Recognition of a DUF2789 protein by an antibody Fv

A phenylalanine, set between a proline and a tryptophan in a loop, marks the site considered here on a DUF2789 domain-containing protein from Pseudomonadaceae. Nearby lie a helix and the histidine that follows it. All structures and outcomes in this account are computed, with verdicts on binding drawn from the predicted quality of the interface and none tested by experiment.

Target sequence: MEMPIHKLSTLFDQLGLKSDPASIDAFIGSHMLPDGIKVSEAPFWSPSQAALLKEELLDDADWAPIVDELNERLHPRH

Starting Fv: VH: EVQLQQSGPELVRPGASMKISCKASGYTFTDYLMNWVKQSHGKNLEWIGLINPSNGKTSYNQKFKGKATLTVDKSSSTAYMELLSLTSEDSAVYYCARVDNRSPQDMRIDYWGQGTTLTVSS VL: QAVVTQESALTTSPGETVTLTCRSSTGAITTANVVNWVQEKPDHLFTGLIGGTSDRLPGVPARFSGSLIGDKAALTITGAQTEDEAIYFCALLINIQWVFGGGTKLTVL

In silico complex, binder last:
């Protein structure tokens, strides 16, 4: 098995989501979060997706920056 | 068979609060999201908010922040909406509606409750 | 704030093809949007029809189809039947907010 590359598309793969660039952009465009709601706490995750984000990926030094990138992308600029 | 059974019609006085229930059956309650929707004048639909029963997380329409509070009781598979400080503008039919979010990239509103008529009298 | 616009009323006849449209004030509706269609029959009977822009929900008759036409979402009923007389709403997901159109009352005469 190839060593995983840690980027936004491979994060979407881990979450069981379509990970091509257009699908990622579509997700972000429809799922913008209000200030104060972290991506790991978003209302639209299944229980298994929420658990993966909070309990495994955010505790992983290689994945945490990628989850942080998604979180930034899901918030409006101030 | 999926069913969303809402509490019955209510007649309340201005300034009161009231809580509408939405009891889910025929599916695993915590695997789906729940929308709440207001229908005014027999046609206009306004989204009130969304709750994830698995963790209690919510998203609200800004217009309804401070007016509506969404909660769930997982043990009874029931979603609740509390409406505060009622006025005649709150008179409407209110619905719960299930959202299939197993693919968050393709969220679908599939099953609706029968509606709860709220009348706020003077 | 986003506004979703639909025809207020349309009339058709049994066996005819009719298309209802849905426009967003935020711009063109594309495959990047989450689009749903919902049917309201008398006595507040709501039923999901279409999700994913074009996918029929379980139990929905094949005469209902969803598509994108230009900048709009569309619901087409091919071979309309008298029981299709209803109000049809489109719903878009915009910034995790569901925005409903004003609804189209379809009359089948």
């Amino acid at each position: 098995m190839e060593m995983p590359i840690h980027k936004l598309s491979t994060l979407f793969d881990q979450l069981g989501l379509k990970s091509d660039p257009a699908s990622i952009d579509a997700f972000i465009g429809s799922h913008m979060l209000p200030d104060g709601i972290k991506v790991s706490e978003a209302p639209f995750w299944s229980p298994s997706q929420a658990a993966l984000l909070k309990e495994e990926l955010l505790d992983d030094a290689d994945w945490a920056p990628i989850v942080d990138e998604l979180n930034e992308r899901l918030h409006p600029r101030h | 068979e999926v069913q969303l059974q809402q509490s019955g019609p209510e007649l309340v006085r201005p300034g009161a609060s009231m809580k509408i229930s939405c009891k889910a059956s025929g599916y695993t309650f915590t695997d789906y999201l729940m929308n709440w929707v207001k229908q005014s004048h027999g046609k206009n639909l306004e989204w009130i908010g969304l709750i994830n029963p698995s963790n209690g997380k919510t998203s609200y329409n800004q217009k309804f922040k401070g007016k509506a509070t969404l909660t769930v009781d997982k043990s009874s598979s029931t979603a609740y909406m509390e409406l505060l400080s009622l006025t005649s503008e709150d008179s409407a039919v209110y619905y719960c509606a299930r959202v299939d979010n197993r693919s968050p990239q393709d969220m679908r509103i599939d099953y609706w409750g029968q509606g709860t008529t709220l009348t706020v009298s003077s | 704030q986003a506004v979703v616009t639909q025809e207020s009323a349309l009339t058709t006849s049994p066996g005819e093809t009719v298309t209802l449209t849905c426009r967003s004030s935020t711009g063109a509706i594309t495959t990047a949007n989450v689009v749903n269609w919902v049917q309201e029959k008398p006595d507040h009977l709501f039923t999901g029809l279409i999700g994913g822009t074009s996918d029929r929900l379980p139990g929905v008759p094949a005469r209902f189809s969803g598509s994108l036409i230009g900048d709009k979402a569309a619901l087409t009923i091919t071979g309309a039947q008298t029981e299709d007389e209803a109000i049809y709403f489109c719903a878009l997901l915009i910034n995790i907010q569901w925005v409903f159109g004003g609804g189209t009352k379809l009359t089948v005469l």

Binder residues carry H: or L: for the heavy or light chain, and target residues have no prefix. Numbering is sequential along each chain and follows no antibody scheme.

In the starting model, H:L33, H:M107 and L:I96 lie against F44, while H:N52 and H:N101 hydrogen-bond to the backbone from P43 to W45. In CDR-H3, H:P104 touches L17 and W45 and bonds through its backbone to H31, and H:Q105 reaches L17, K18 and F27. CDR-L3 meets the backbone of S30. Each candidate is made from the best design so far, called the reference, and is judged against it.

The first candidate combines H:S54V in CDR-H2 with H:N101M in CDR-H3. The serine rests on P47, and the asparagine bonds to the F44 backbone. Predicted affinity decreases, so the starting design remains the reference. No reliable pose emerges. Methionine cannot reproduce the amide's hydrogen bond, a plausible cost, although the valine may share the blame.

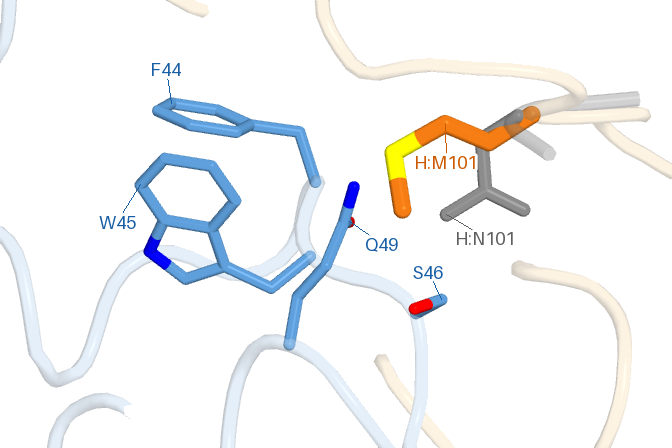
H:N101M near F44, W45, S46 and Q49, with the old side chain gray, the new one orange and target residues blue, as in all close-ups. Throughout, dashed lines are the polar contacts of just the one model drawn; the text goes by what most predictions agree on, which may be fewer bonds.

L:I96L alters a CDR-L3 residue that touches H31 and F44 and shares a backbone hydrogen bond with S30. The substitution is predicted to boost binding and enters the reference. Leucine keeps those contacts and adds P43. Nearby, L:L93 gains packing and a hydrogen bond with S30, and L:N95 bonds to the G29 backbone, while the contacts of H:S54 with P47 and L:A32 with A26 fade. Moving the side-chain branch outward probably lets the loop settle more closely against the helix end.

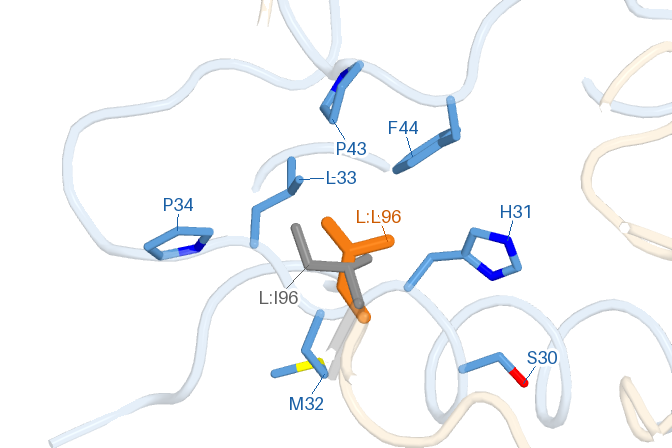
L:I96L among target residues including S30, H31, P43 and F44.

Next come H:S103L, at a CDR-H3 serine with no lasting target contact, and L:N95G, at an asparagine that touches M32 and bonds to G29. Predicted affinity increases, and both are carried forward. The leucine reaches L17, while glycine gives up M32 but retains the backbone bond. Either added nonpolar contact or an easier turn in CDR-L3 could be responsible.

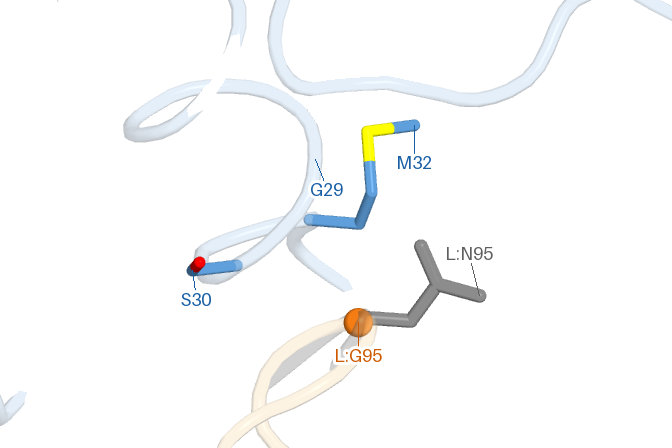
L:N95G beside G29, S30 and M32.

L:T31A trims a CDR-L1 threonine that has no persistent partner on the target. The substitution is predicted to be harmless but brings no gain, and the reference stands. Alanine likewise makes no steady contact, which probably explains the indifference.

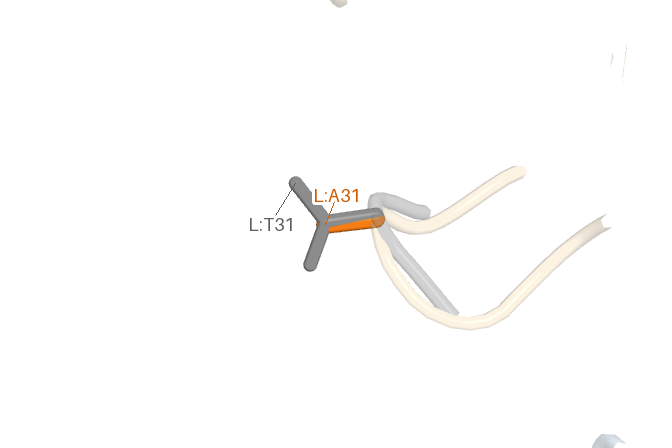
L:T31A, with no target residue close enough to be drawn.

H:Q105F replaces the glutamine that lies along L17, K18 and F27 and hydrogen-bonds to the K18 backbone. This candidate is expected to be a much weaker binder and is set aside. It cannot be placed on the target with confidence. Although the neighbouring L17 and F27 are hydrophobic, the position seems to need a slender side chain with a polar tip, and a phenyl ring offers neither feature.

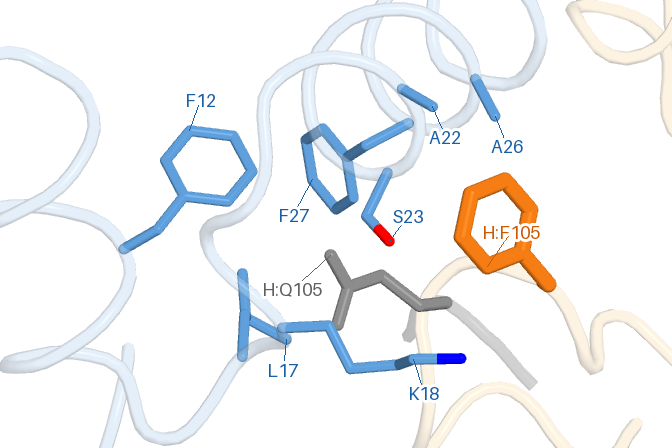
H:Q105F among target residues including F12, L17, K18 and F27.

H:L33R and H:L50F change a CDR-H1 leucine that now only grazes P43 and F44 and a CDR-H2 leucine that rests against P43. Predicted affinity decreases sharply, and both leucines stay. The model finds no dependable binding arrangement. A charge and a bulky ring may be hard to accommodate beside this nonpolar loop, but their effects cannot be separated.

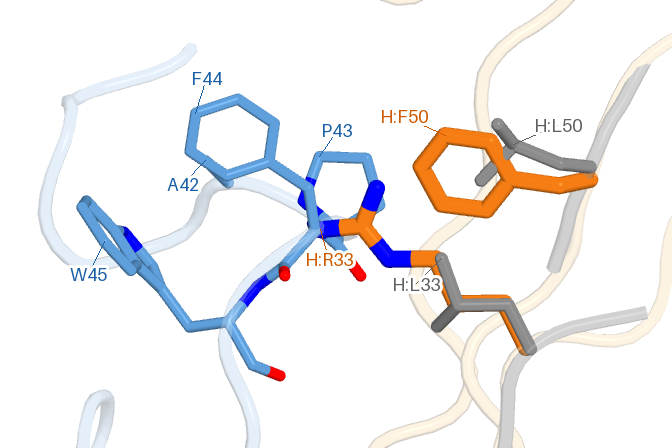
H:L33R and H:L50F laid onto the earlier design's pose, with A42, P43, F44 and W45.

Another candidate pairs H:L33E, at the same lightly engaged leucine, with L:L96F, at the leucine touching H31, P43 and F44. The pair is predicted to diminish binding greatly and is dropped. Both new residues keep their predecessors' partners, and only the contact of H:L103 with L17 disappears, so the contacts explain little. Shielding a carboxylate from water near F44, or crowding the site with a ring, are possible costs.

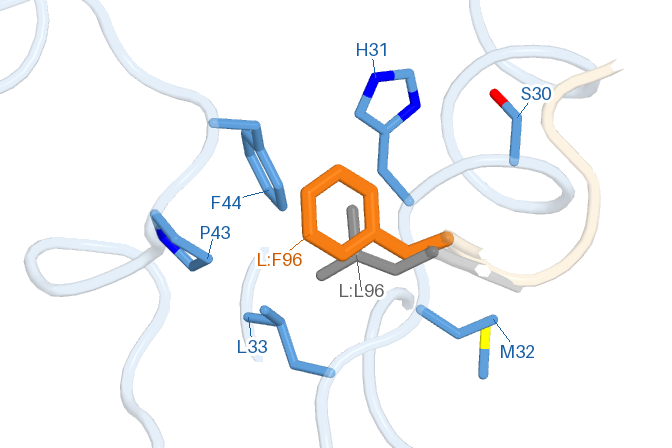
L:L96F with target residues S30 through L33, P43 and F44.

H:K57L removes a CDR-H2 lysine that lies against E41 and P43 and forms a salt bridge with E41. It comes with H:M107E, at the CDR-H3 methionine touching F44. Together they are predicted to be helpful, and this candidate becomes the reference. Leucine still contacts E41 and P43, and the glutamate hydrogen-bonds to H31. H:P104 gains F27, while H:L103 loosens from L17. An imidazole is a natural partner for a carboxylate, and that bond may outweigh the lost salt bridge, though neither substitution is tested alone.

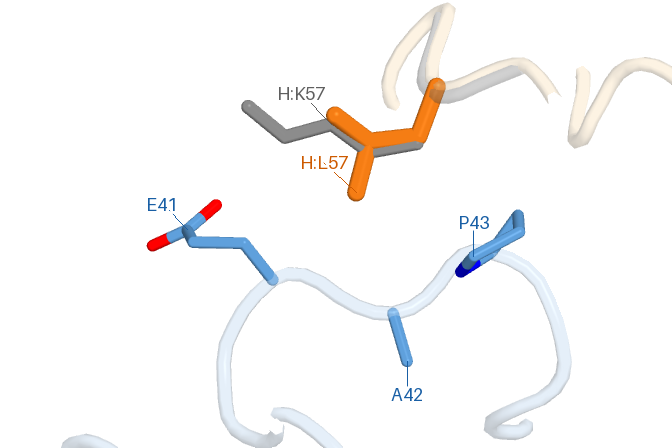
H:K57L beside E41, A42 and P43.

L:A32Y enlarges a CDR-L1 alanine that skims A22 and A26, and L:G95V adds a side chain to the glycine bonded to G29. The candidate is expected to be a weaker binder, leaving the reference unchanged. Tyrosine spreads over A22, S23 and A26 and valine reaches M32, but the backbone of L:L93 loses its hydrogen bond to S30. The extra surface may come at the price of a less well seated CDR-L3.

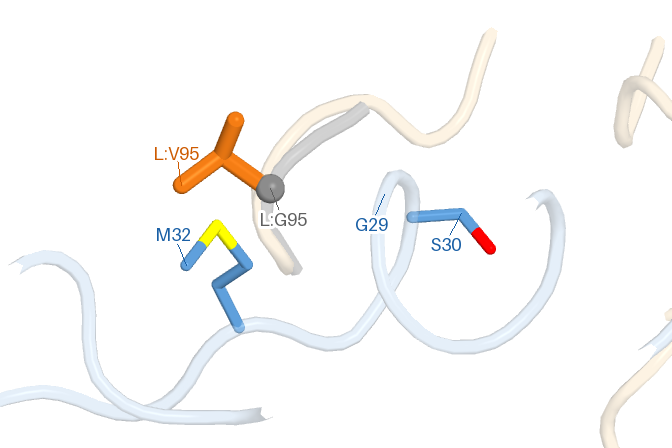
L:G95V beside G29, S30 and M32.

L:V34G removes the side chain of a CDR-L1 valine in only marginal contact with S30. This is predicted to be very harmful, and valine is retained. No trustworthy pose results, and so small a contact does not account for so large a loss. The valine may support the neighbouring binding loops, where glycine would leave a cavity and a more mobile backbone.

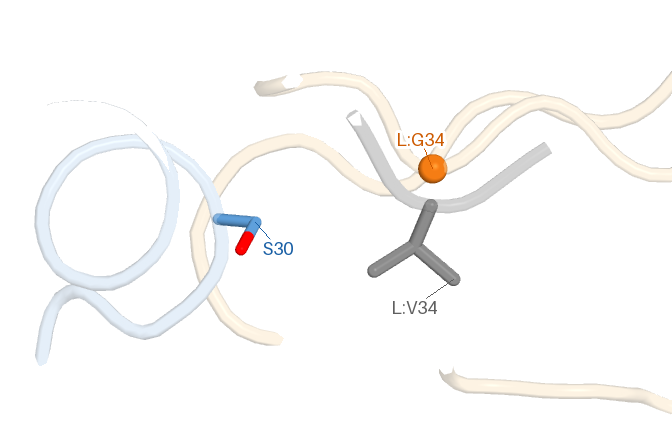
L:V34G near S30.

H:T58Y puts an aromatic ring in place of a CDR-H2 threonine that just brushes P43. Predicted affinity is essentially unchanged, and the reference keeps threonine. Tyrosine touches P43 just as lightly, suggesting that its added bulk points away from the interface.

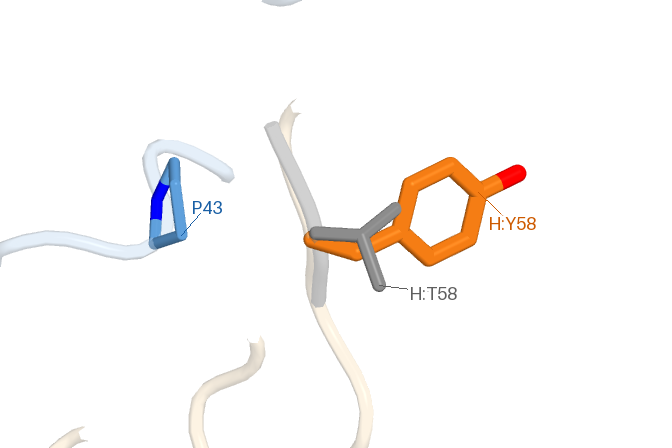
H:T58Y near P43.

H:L50E and H:S54R introduce opposite charges into CDR-H2, where the leucine contacts P43 and the serine lies at the fringe of P47. Predicted affinity decreases steeply, and neither is kept. The Fv adopts a different pose, with the glutamate hydrogen-bonding to S46 and S48 and the arginine lying along G16, L17 and K18, bonded to the G16 backbone. These bonds belong to another arrangement and do not simply add to the old one. A charge may be unwelcome against the P43 ring.

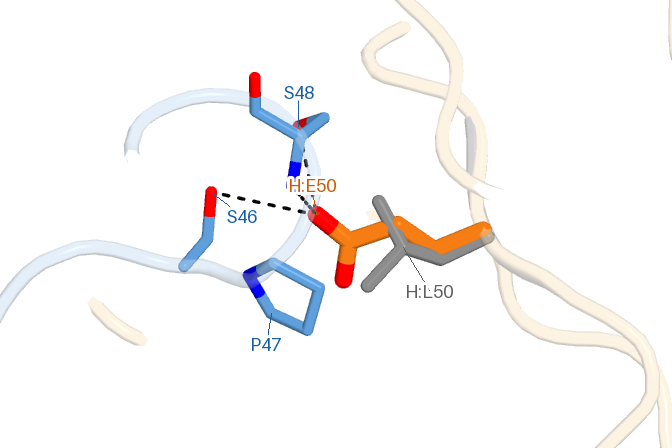
H:L50E with S46, P47 and S48, the old binder laid onto the new pose.

H:L57I shifts the branch of the leucine against E41 and P43, while L:L96W enlarges the leucine against H31, P43 and F44. The combination is predicted to diminish binding and is not adopted. Both positions keep their partners, yet H:L50 loses P43, H:P104 loses F27, and H:N52 no longer bonds to the W45 backbone. The large indole may wedge the surfaces apart, though isoleucine could contribute.

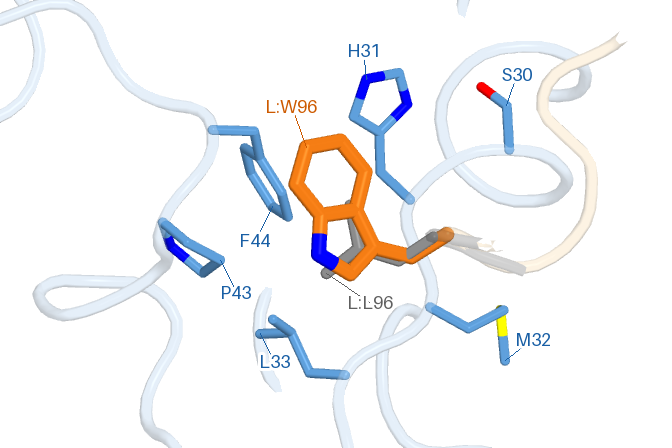
L:L96W with target residues S30 through L33, P43 and F44.

H:E107G deletes the carboxylate bonded to H31, and L:L93V shortens a CDR-L3 leucine that touches S30 and H31 and bonds through its backbone to S30. A far weaker binder is expected, so the reference holds. The placement of the Fv becomes uncertain. Both substitutions withdraw side-chain atoms from around H31, which suggests that enclosing this histidine matters without showing which side matters more.

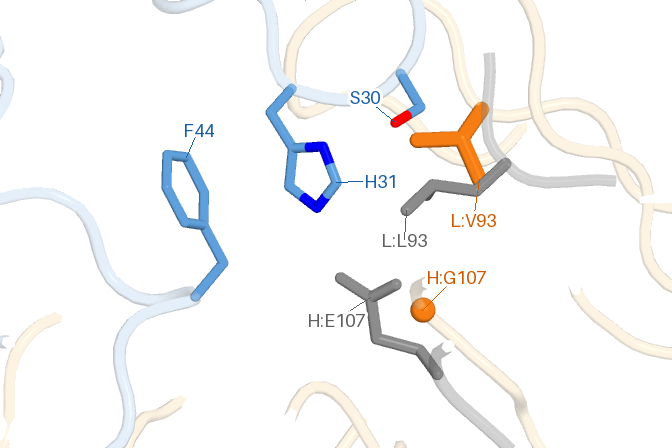
L:L93V and H:E107G with S30, H31 and F44.

H:Q105R and L:L93F enlarge the glutamine bonded to the K18 backbone and the leucine beside S30 and H31. They are predicted to be strongly harmful and are discarded. The candidate has no convincing pose. Arginine can donate hydrogen bonds, but it is longer than glutamine and charged. A need for exact fit at H:105 would agree with the result for phenylalanine there, although L:L93F may also be at fault.

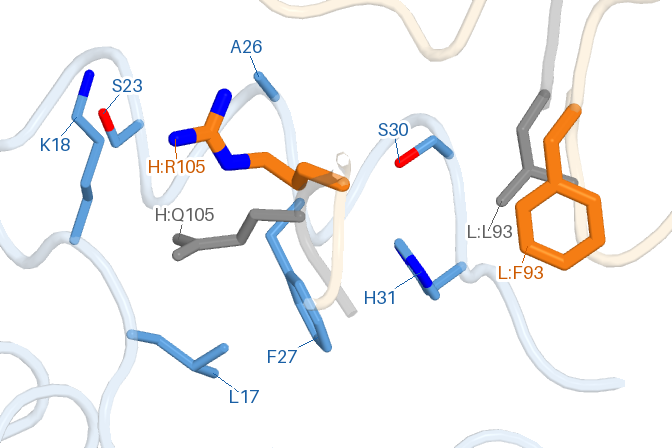
H:Q105R and L:L93F among target residues including L17, K18, F27, S30 and H31.

L:L96T places a small polar residue where leucine meets H31, P43 and F44. Predicted affinity decreases greatly, and leucine remains. The model settles on no reliable complex. Threonine could in principle make the same backbone bond to S30, so the likely deficit is in the side chain, too short and polar to cover the proline and phenylalanine rings.

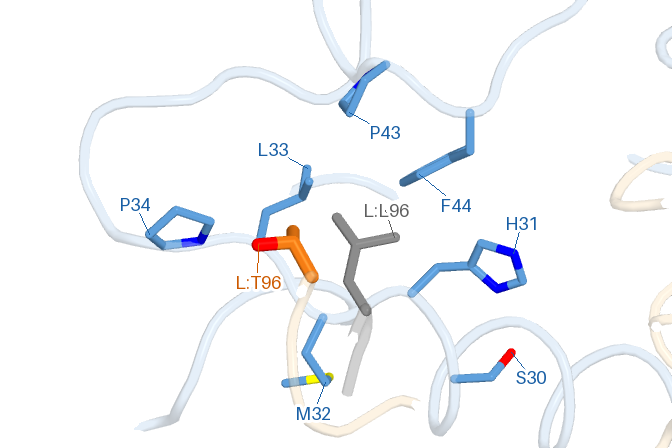
L:L96T among target residues including S30, H31, P43 and F44.

H:L57R returns a positive charge to the position contacting E41 and P43, alongside H:T58V at the threonine bordering P43. The pair is predicted to be harmful, and the reference is retained. Arginine keeps the packing and bonds to the E41 backbone, but forms no salt bridge and comes close to the target's K54. Valine only grazes I37 and P43. Repulsion from K54 may make this spot less suited to a cation than E41 alone would suggest.

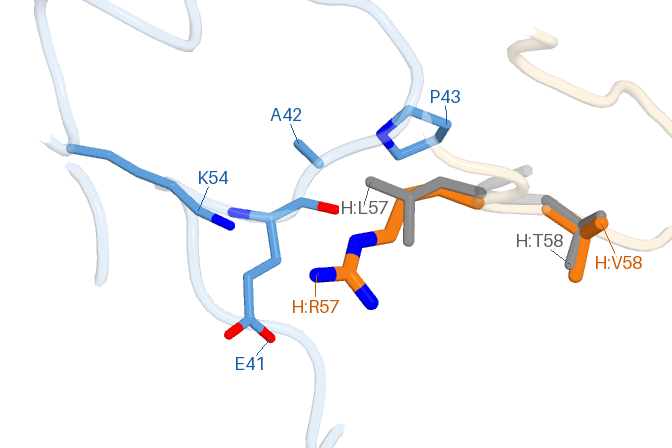
H:L57R and H:T58V with E41, A42, P43 and K54.

H:L103M exchanges a CDR-H3 leucine that by now only skirts G16 and L17. The substitution is predicted to be neutral, and leucine stays. Methionine makes the same faint contacts, as might be expected of a similar side chain at the rim.

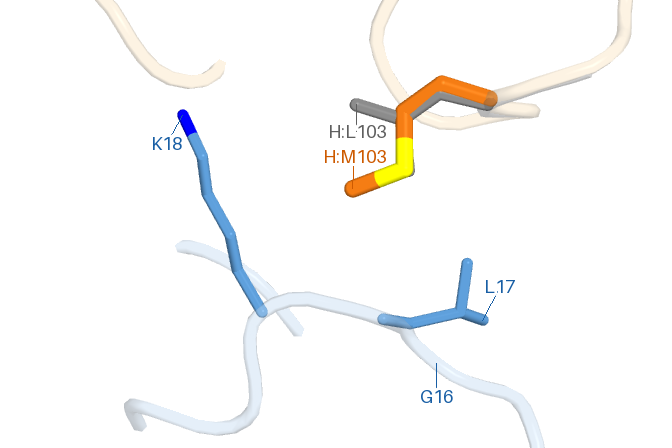
H:L103M beside G16, L17 and K18.

The best design overall carries H:K57L, H:S103L, H:M107E, L:N95G and L:I96L. It is expected to be a much stronger binder than the starting Fv, and its interface is modelled with moderate confidence.

Final Fv: VH: EVQLQQSGPELVRPGASMKISCKASGYTFTDYLMNWVKQSHGKNLEWIGLINPSNGLTSYNQKFKGKATLTVDKSSSTAYMELLSLTSEDSAVYYCARVDNRLPQDERIDYWGQGTTLTVSS VL: QAVVTQESALTTSPGETVTLTCRSSTGAITTANVVNWVQEKPDHLFTGLIGGTSDRLPGVPARFSGSLIGDKAALTITGAQTEDEAIYFCALLIGLQWVFGGGTKLTVL

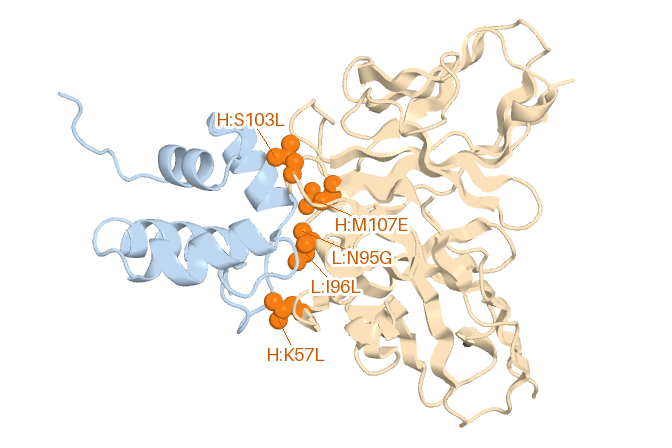
The whole final complex, with the target pale blue, the binder pale orange and side chains that differ from the start as orange spheres.

The predictions favor a binder that covers P43 and F44 with medium-sized aliphatic side chains and hydrogen-bonds to the exposed backbone around them. The clearest case is L:96, where leucine is predicted to outperform isoleucine and to far outperform threonine. H:L50 and H:L57 complete the cover on P43. In the best model, the amides of H:N52, H:N101 and H:Q105 engage the target backbone, H:P104 sits against L17, F27, W45 and Q49, and the CDR-L3 backbone bonds to G29 and S30. H31 is met by L:L93 and H:E107. The support for H:E107, H:L57 and L:G95 comes only from paired substitutions.

The predictions argue directly against phenylalanine at H:105, threonine at L:96 and glycine at L:34. Paired substitutions also caution against charges at H:33 and H:50, arginine at H:57 or H:105, aromatic rings at L:96 and resizing L:93. The peripheral positions L:31, H:58 and H:103 tolerate the single substitutions tried without gaining from them. Added contact tends to be favored when it leaves the backbone hydrogen bonding intact.